# Designing a minibinder for a GCN5-related N-acetyltransferase

The target is a GCN5-related N-acetyltransferase from Methylocella silvestris.

Target sequence: MLRDIERSEIFVADLDDVVIGMAAIELFDEPAYQGAEPRQRACVMAIAVAEAHRRQGVATRLMQHVMDWLKTSEVVSIGLYVRAGNDGARGFYEKMGFEVEALAMQRLL

Starting binder sequence: SNAELDRYIAKKIKVLKSTKPFIKNAGKQGKKIIKLAKKFVKFLKRLVKKSKGNKELQKKLKKYLKKAKKLYKELKKAAQ

Here is the predicted structure of the unmutated complex.
Amino acid sequence: MLRDIERSEIFVADLDDVVIGMAAIELFDEPAYQGAEPRQRACVMAIAVAEAHRRQGVATRLMQHVMDWLKTSEVVSIGLYVRAGNDGARGFYEKMGFEVEALAMQRLL
Amino acid sequence: SNAELDRYIAKKIKVLKSTKPFIKNAGKQGKKIIKLAKKFVKFLKRLVKKSKGNKELQKKLKKYLKKAKKLYKELKKAAQ
């Protein structure tokens, strides 16, 4: 039964029973390649803070809780995607210790 | 264990339900919450099928599935 555990979690920050922020995380397995062991990774699918509560550390605290949760797992990394030009989000994640792993490039036709 | 699974499912339902007032103003993130709620419904459907050999557990899981389906519909409506 537990082998079919759902591979996503939602974390909320609330104030007096009102949700003021949330983070949604998915776990996925990378298949083994060239004899490497399979790796489990996490992805930040969503993070949002209510406008009235922004710039008060809510997103930081949500991410800290996510990291604490991941410590009890075999997850080797947590990643996310930031749209090009979203410097605010990029700055936030860089301050949280995220580094650019790769850049996705496109050519419009 | 069954007790661990029950606690997990109940917590997930509670968390998803608490996002309902938030979801309309979450914009693009609201769509992602709805997508995760749909995946949770699918997960519960799989558990109900796999629990055929345990009628007590299956009955409890069916109750959770009904709650999760209703919640998914409510979240979709709240996001409009």

Every structure and effect described here is a computed prediction rather than a measurement.

## The binder's second helix

If we mutate binder lysine 50 to arginine, does the predicted hold on the target change? Not really. Neither version has a reliable modelled placement, so there are no contacts to compare. The starting binder remains the parent sequence, on which the next round builds.

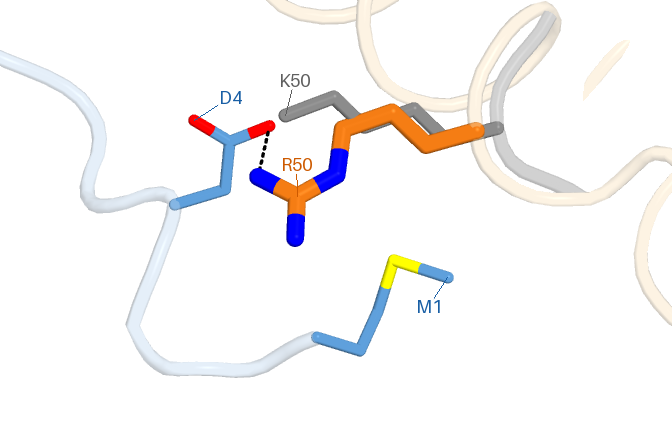
Lysine 50 (gray) to arginine (orange), with target Met1 and Asp4 in blue. Each close-up shows one of several predicted models, with close polar atoms joined by dashes; the text follows the consensus of the predictions, so the two can differ.

What does phenylalanine 43 to serine do to the modelled interaction? It tightens it greatly. The previously unplaced binder now settles with its Ser43 against target Ile5 and Glu6, hydrogen bonding to the Glu6 backbone. A small hydroxyl side chain plausibly suits this loop better than a bulky ring. Ser43 joins the parent sequence.

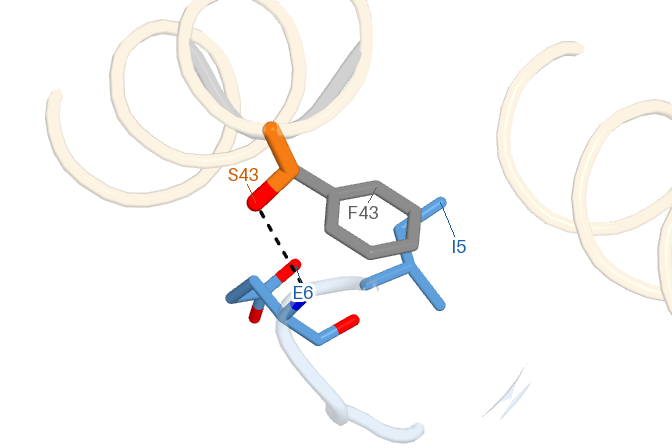
Phenylalanine 43 to serine beside target Ile5 and Glu6, with the old binder overlaid on the new pose.

## The binder's first helix

How should leucine 5 to isoleucine plus tyrosine 8 to isoleucine rank against the parent sequence in predicted binding? Far below it, with no dependable placement. In the parent, Leu5 rests on target Met1, Leu2 and Ile5, while Tyr8 lies against target Ile5 and Arg7 and hydrogen bonds to the Glu6 and Ser8 backbones. An isoleucine side chain cannot make those bonds, though either mutation could be responsible.

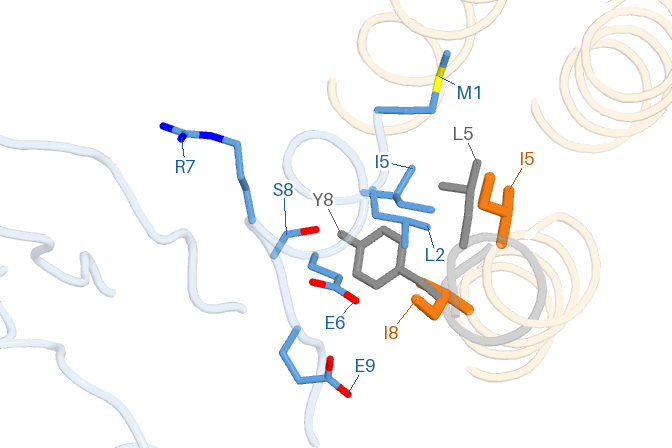
Leucine 5 and tyrosine 8 to isoleucine, with target Met1, Leu2 and Ile5 through Glu9.

Say we engineer serine 18 to methionine into the binder: gain, loss, or no real change in predicted binding? No real change. Both side chains only graze target Val12 and Val19. Binder Leu36 picks up a contact with target Glu26, but the parent sequence stands.

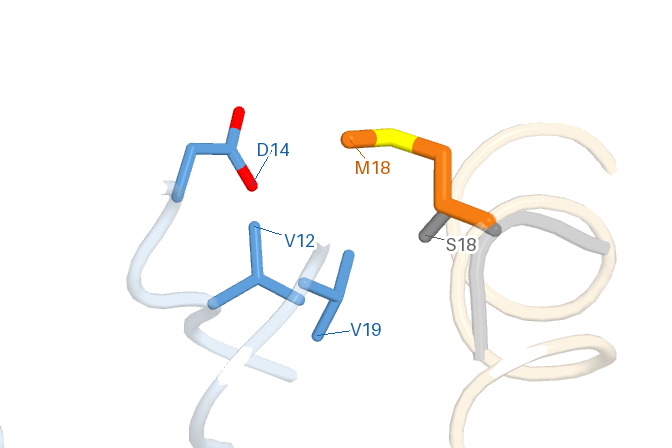
Serine 18 to methionine, with target Val12, Asp14 and Val19.

With serine 18 to leucine instead, is the binder expected to hold on any differently? Yes, it holds on better, and Leu18 is kept. Leucine also just brushes target Val12 and Val19, while binder Tyr8 gains a hydrogen bond to target Glu6. A nonpolar residue may suit the valines, but methionine is nonpolar too, so the local contacts leave the gain unexplained.

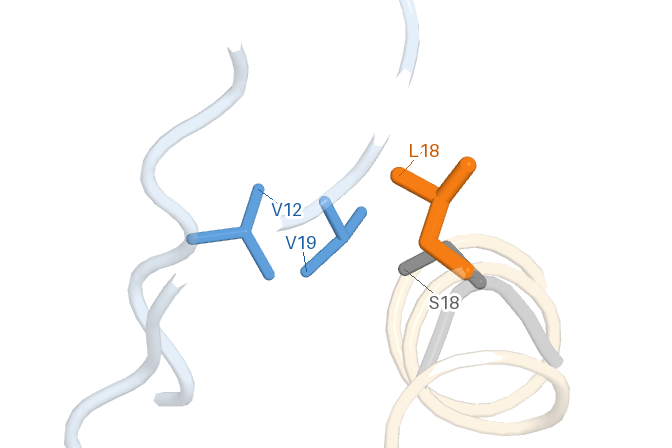
Serine 18 to leucine, with target Val12 and Val19.

## Across the target's strands

What does lysine 39 to arginine do to the predicted interaction? It loosens it. Arginine keeps the salt bridge to target Glu26 and adds contact with Glu6. However, binder Tyr8 loses a hydrogen bond to Glu6, binder Phe40 leaves that residue, and binder Leu5 leaves target Ile5. The larger side chain may disturb the loop in this parent.

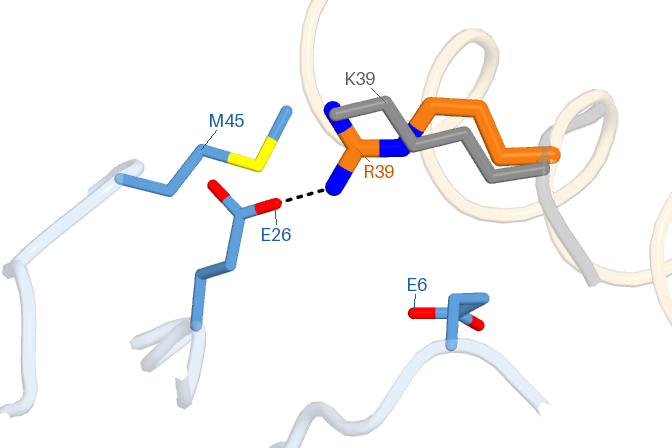
Lysine 39 to arginine, with target Glu6, Glu26 and Met45.

Where does valine 15 to lysine plus lysine 32 to phenylalanine rank in computed binding? Far below the parent sequence. Binder Val15 and Lys32 originally meet target Ile10 and Ala46, respectively, whereas the variant cannot be placed with confidence. This round does not separate the two mutations.

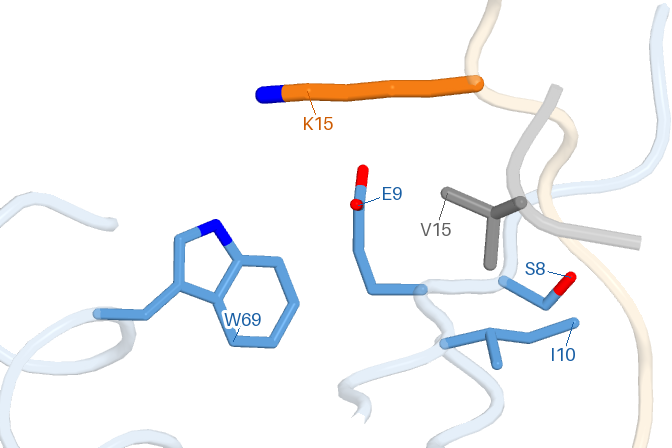
Valine 15 to lysine, overlaid on the earlier pose, with target Ser8, Glu9, Ile10 and Trp69.

Suppose we pair valine 15 to lysine with threonine 19 to valine: gain, loss, or no real change? A predicted gain, and both mutations are carried forward. Lys15 preserves valine's packing against target Ile10 and adds a hydrogen bond to its backbone. Val19 trades threonine's contact with target Met22 for glancing touches on Ile10, Val12 and Met22. Binder Leu18 now nestles against target Val12 and Val19, and binder Leu36 reaches Ile10. The pair seems to seat the binder more snugly, but neither earns the credit alone.

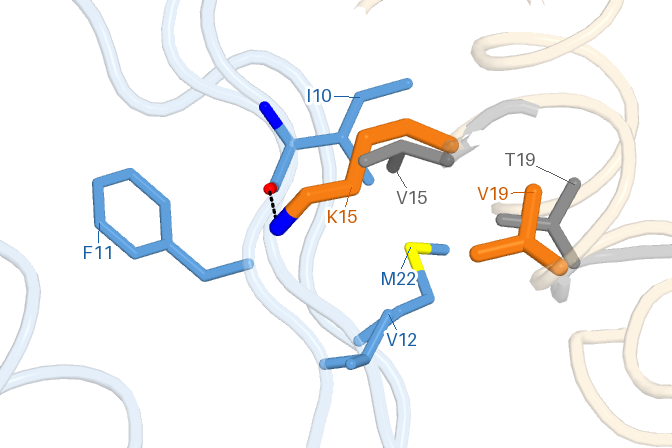
Valine 15 to lysine and threonine 19 to valine, with target Ile10, Phe11, Val12 and Met22.

Does lysine 32 to phenylalanine alone alter the modelled hold? Yes, the binder loses some grip. The ring retains contact with target Met45 and Ala46 and adds Ala24, but binder Tyr8, Gln29 and Leu36 part from target Leu2, Ile47 and Met45, respectively. Its bulk may displace neighbors, which could also contribute to the earlier loss involving Phe32.

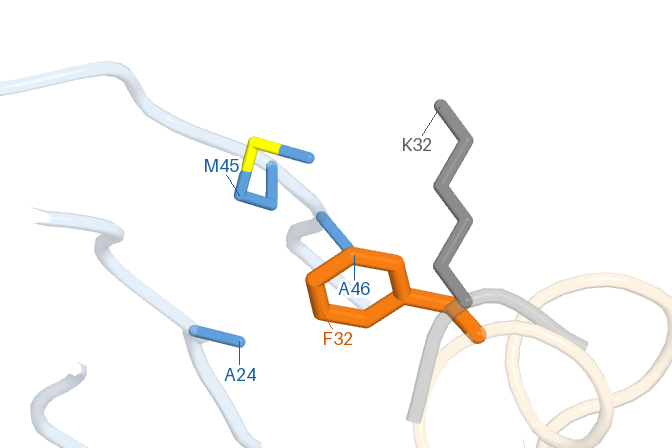
Lysine 32 to phenylalanine, with target Ala24, Met45 and Ala46.

## The target's N-terminal loop and neighboring strands

What does reverting serine 43 to phenylalanine do to the predicted interaction? It loosens it. The ring still meets target Ile5 but forfeits the hydrogen bond to the Glu6 backbone. Binder Tyr8 and Lys12 also each lose a polar link to Glu6, supporting the idea that serine helps seat this loop.

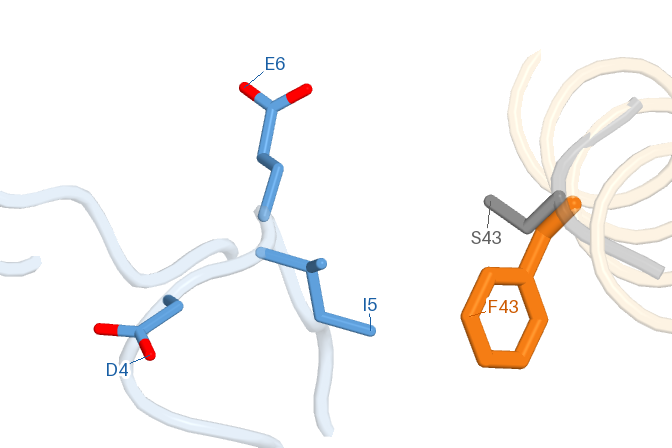
Serine 43 to phenylalanine, with target Asp4, Ile5 and Glu6.

How should alanine 26 to leucine rank in expected binding? Level with the parent sequence, which stays. Alanine skims target Met22 and Ala48, whereas leucine packs against Met22, as binder Val19 now does. Binder Leu18, however, lifts off target Val12 and Val19, so the changes may cancel.

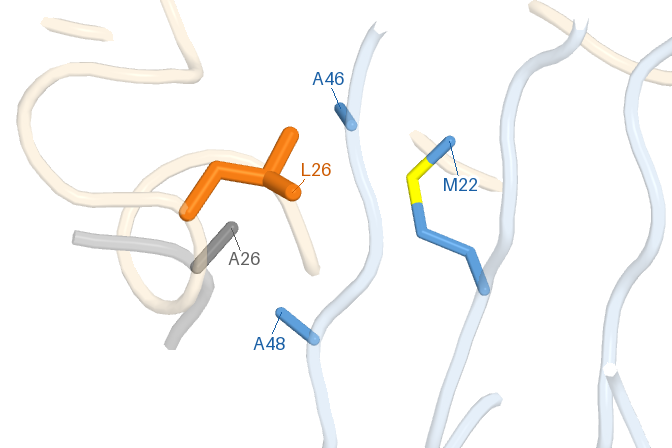
Alanine 26 to leucine, with target Met22, Ala46 and Ala48.

Say we change lysine 32 to asparagine: does predicted binding rise, fall or hold steady? It holds steady, and lysine stays. Asparagine keeps contact with target Met45 and hydrogen bonds to its backbone, while binder Ile33 takes over the contact with target Ala46. A positive charge appears unnecessary here.

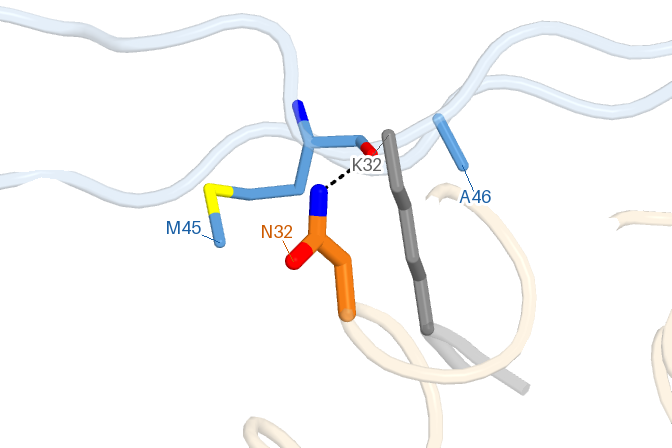
Lysine 32 to asparagine, with target Met45 and Ala46.

If we try lysine 39 to arginine in the present parent sequence, is the computed hold any different? Not really, so it is not adopted. Both residues lie against target Glu6, and the salt bridge switches from target Glu26 to Glu6. Since this mutation hurts in an earlier round, its effect seems to depend on the surrounding sequence.

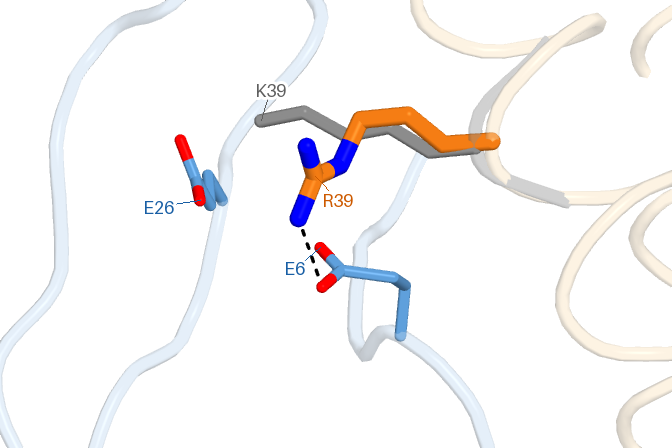
Lysine 39 to arginine, with target Glu6 and Glu26.

## Around target Ser8 and Ala48

What do lysine 12 to asparagine and leucine 36 to tyrosine together do to the modelled interaction? They loosen it greatly. Asn12 keeps the hydrogen bond to target Ser8 but loses the Glu6 salt bridge. Tyr36 retains leucine's contacts with target Ser8, Ile10 and Met45, adding Ala24 and a hydrogen bond to Ser8. Meanwhile, binder Leu5 and Ile9 leave target Ile5. Lost charge, added bulk or both could be responsible.

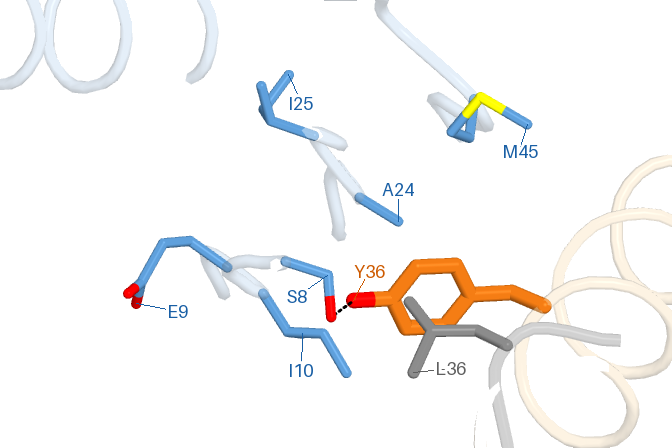
Leucine 36 to tyrosine, with target residues including Ser8, Ile10, Ala24 and Met45.

Where does lysine 12 to leucine plus phenylalanine 22 to glutamine rank in predicted binding? Far below the parent sequence. The binder shifts, and Leu12 lacks lysine's bonds to target Glu6 and Ser8. Binder Phe22 spreads over target Val19 through Met22 and Ala48 through Ala50, whereas Gln22 finds no lasting contact. A polar amide is probably a poor match for that nonpolar patch.

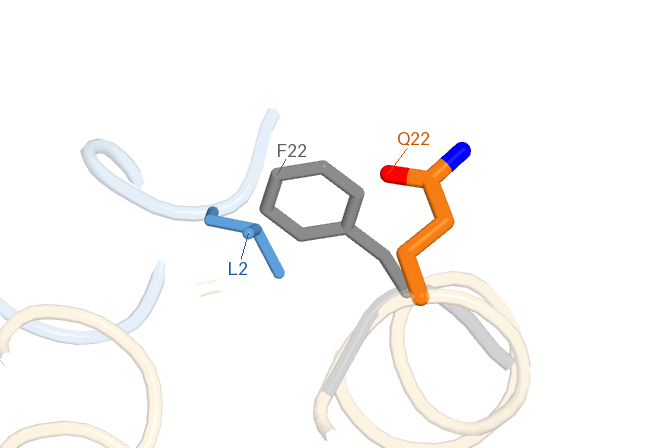
Phenylalanine 22 to glutamine, with target Leu2 and the old binder overlaid on the new pose.

Suppose we combine lysine 12 to leucine with glutamine 29 to glutamate: gain, loss, or no real change? No real change is predicted, and neither is kept. Leu12 exchanges lysine's polar bonds for packing against target Ser8 and Ile10. Like glutamine, Glu29 lies along target Ala46 through Ala48 and bonds to the Ile47 backbone. Tolerance of Leu12 here points to Gln22 as the previous round's likelier problem.

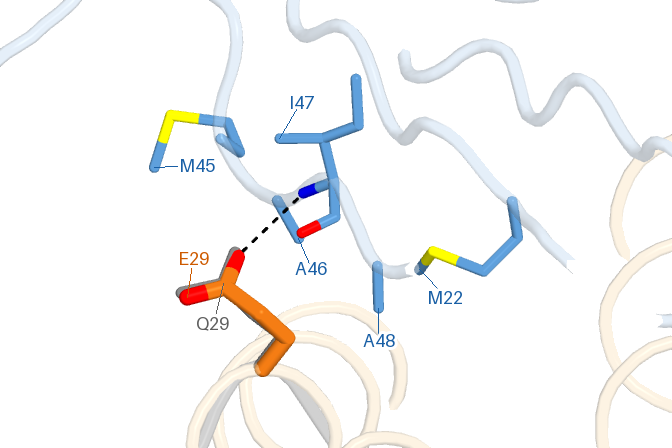
Glutamine 29 to glutamate, with target Met22 and Met45 through Ala48.

## The second helix's nonpolar face

Does isoleucine 33 to leucine change the binder's expected hold? Not really, and isoleucine stays. Both touch target Met22, which apparently accepts either branching pattern.

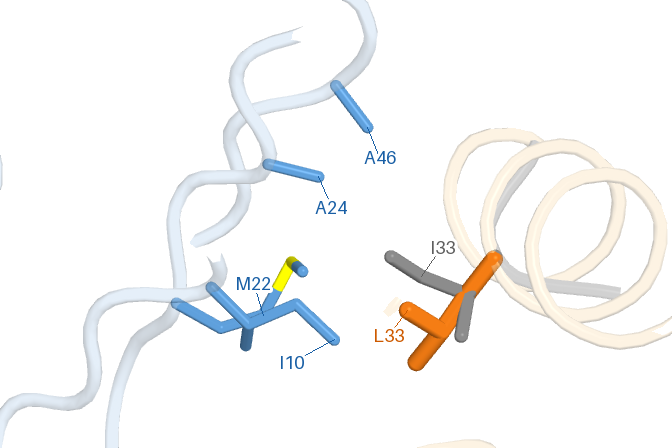
Isoleucine 33 to leucine, with target Ile10, Met22, Ala24 and Ala46.

What does phenylalanine 40 to tyrosine do to the predicted interaction? It loosens it. The ring stays on target Ile5 but leaves Glu6, binder Tyr8 loses a hydrogen bond to Glu6, and binder Leu36 leaves target Met45. The extra hydroxyl may fit poorly beside the loop.

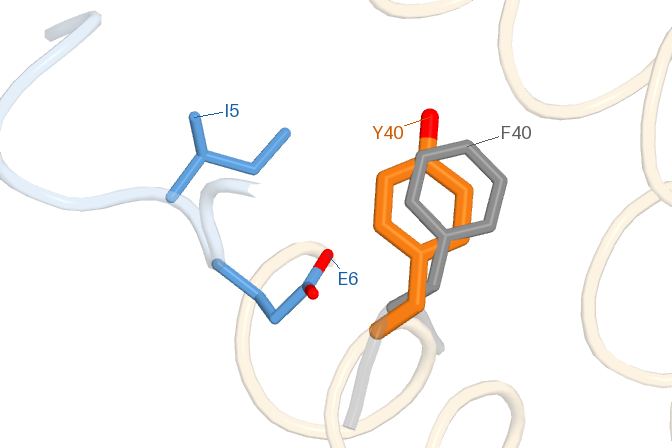
Phenylalanine 40 to tyrosine, with target Ile5 and Glu6.

## The whole interface

The best design carries valine 15 to lysine, serine 18 to leucine, threonine 19 to valine and phenylalanine 43 to serine. It has a confidently modelled interface and is predicted to bind far better than the starting binder.

Final binder sequence: SNAELDRYIAKKIKKLKLVKPFIKNAGKQGKKIIKLAKKFVKSLKRLVKKSKGNKELQKKLKKYLKKAKKLYKELKKAAQ

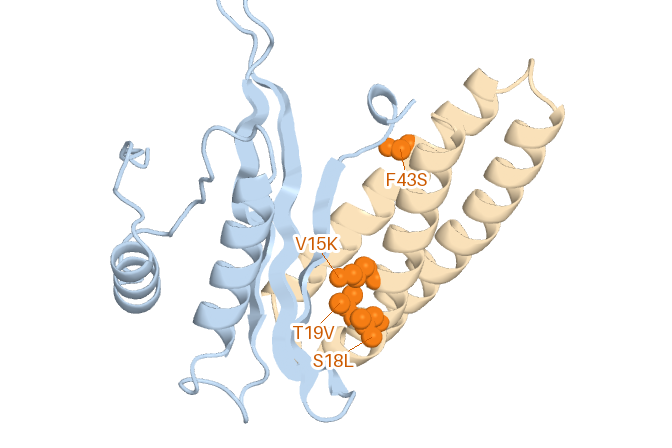
The final complex, with the target pale blue, the binder pale orange and mutated side chains as orange spheres.

The predictions favor a binder that surrounds target Ile5 with nonpolar side chains (Leu5, Ile9, Phe40 and Leu47) while Tyr8 and a small Ser43 hydrogen bond to the nearby target backbone. Along the target's strands, they favor binder Leu18, Lys15 paired with Val19, a broad nonpolar ring at 22, aliphatic residues at 33 and 36, and a polar residue at 29. Binder lysines pair with the target's acidic residues, though the charge at 12 appears dispensable.

The predictions argue against phenylalanine at binder positions 32 and 43 and tyrosine at 40, and show no benefit from arginine at 39. Replacing binder Leu5, Tyr8, Phe22 or Leu36 also looks risky, although that evidence comes only from paired mutations.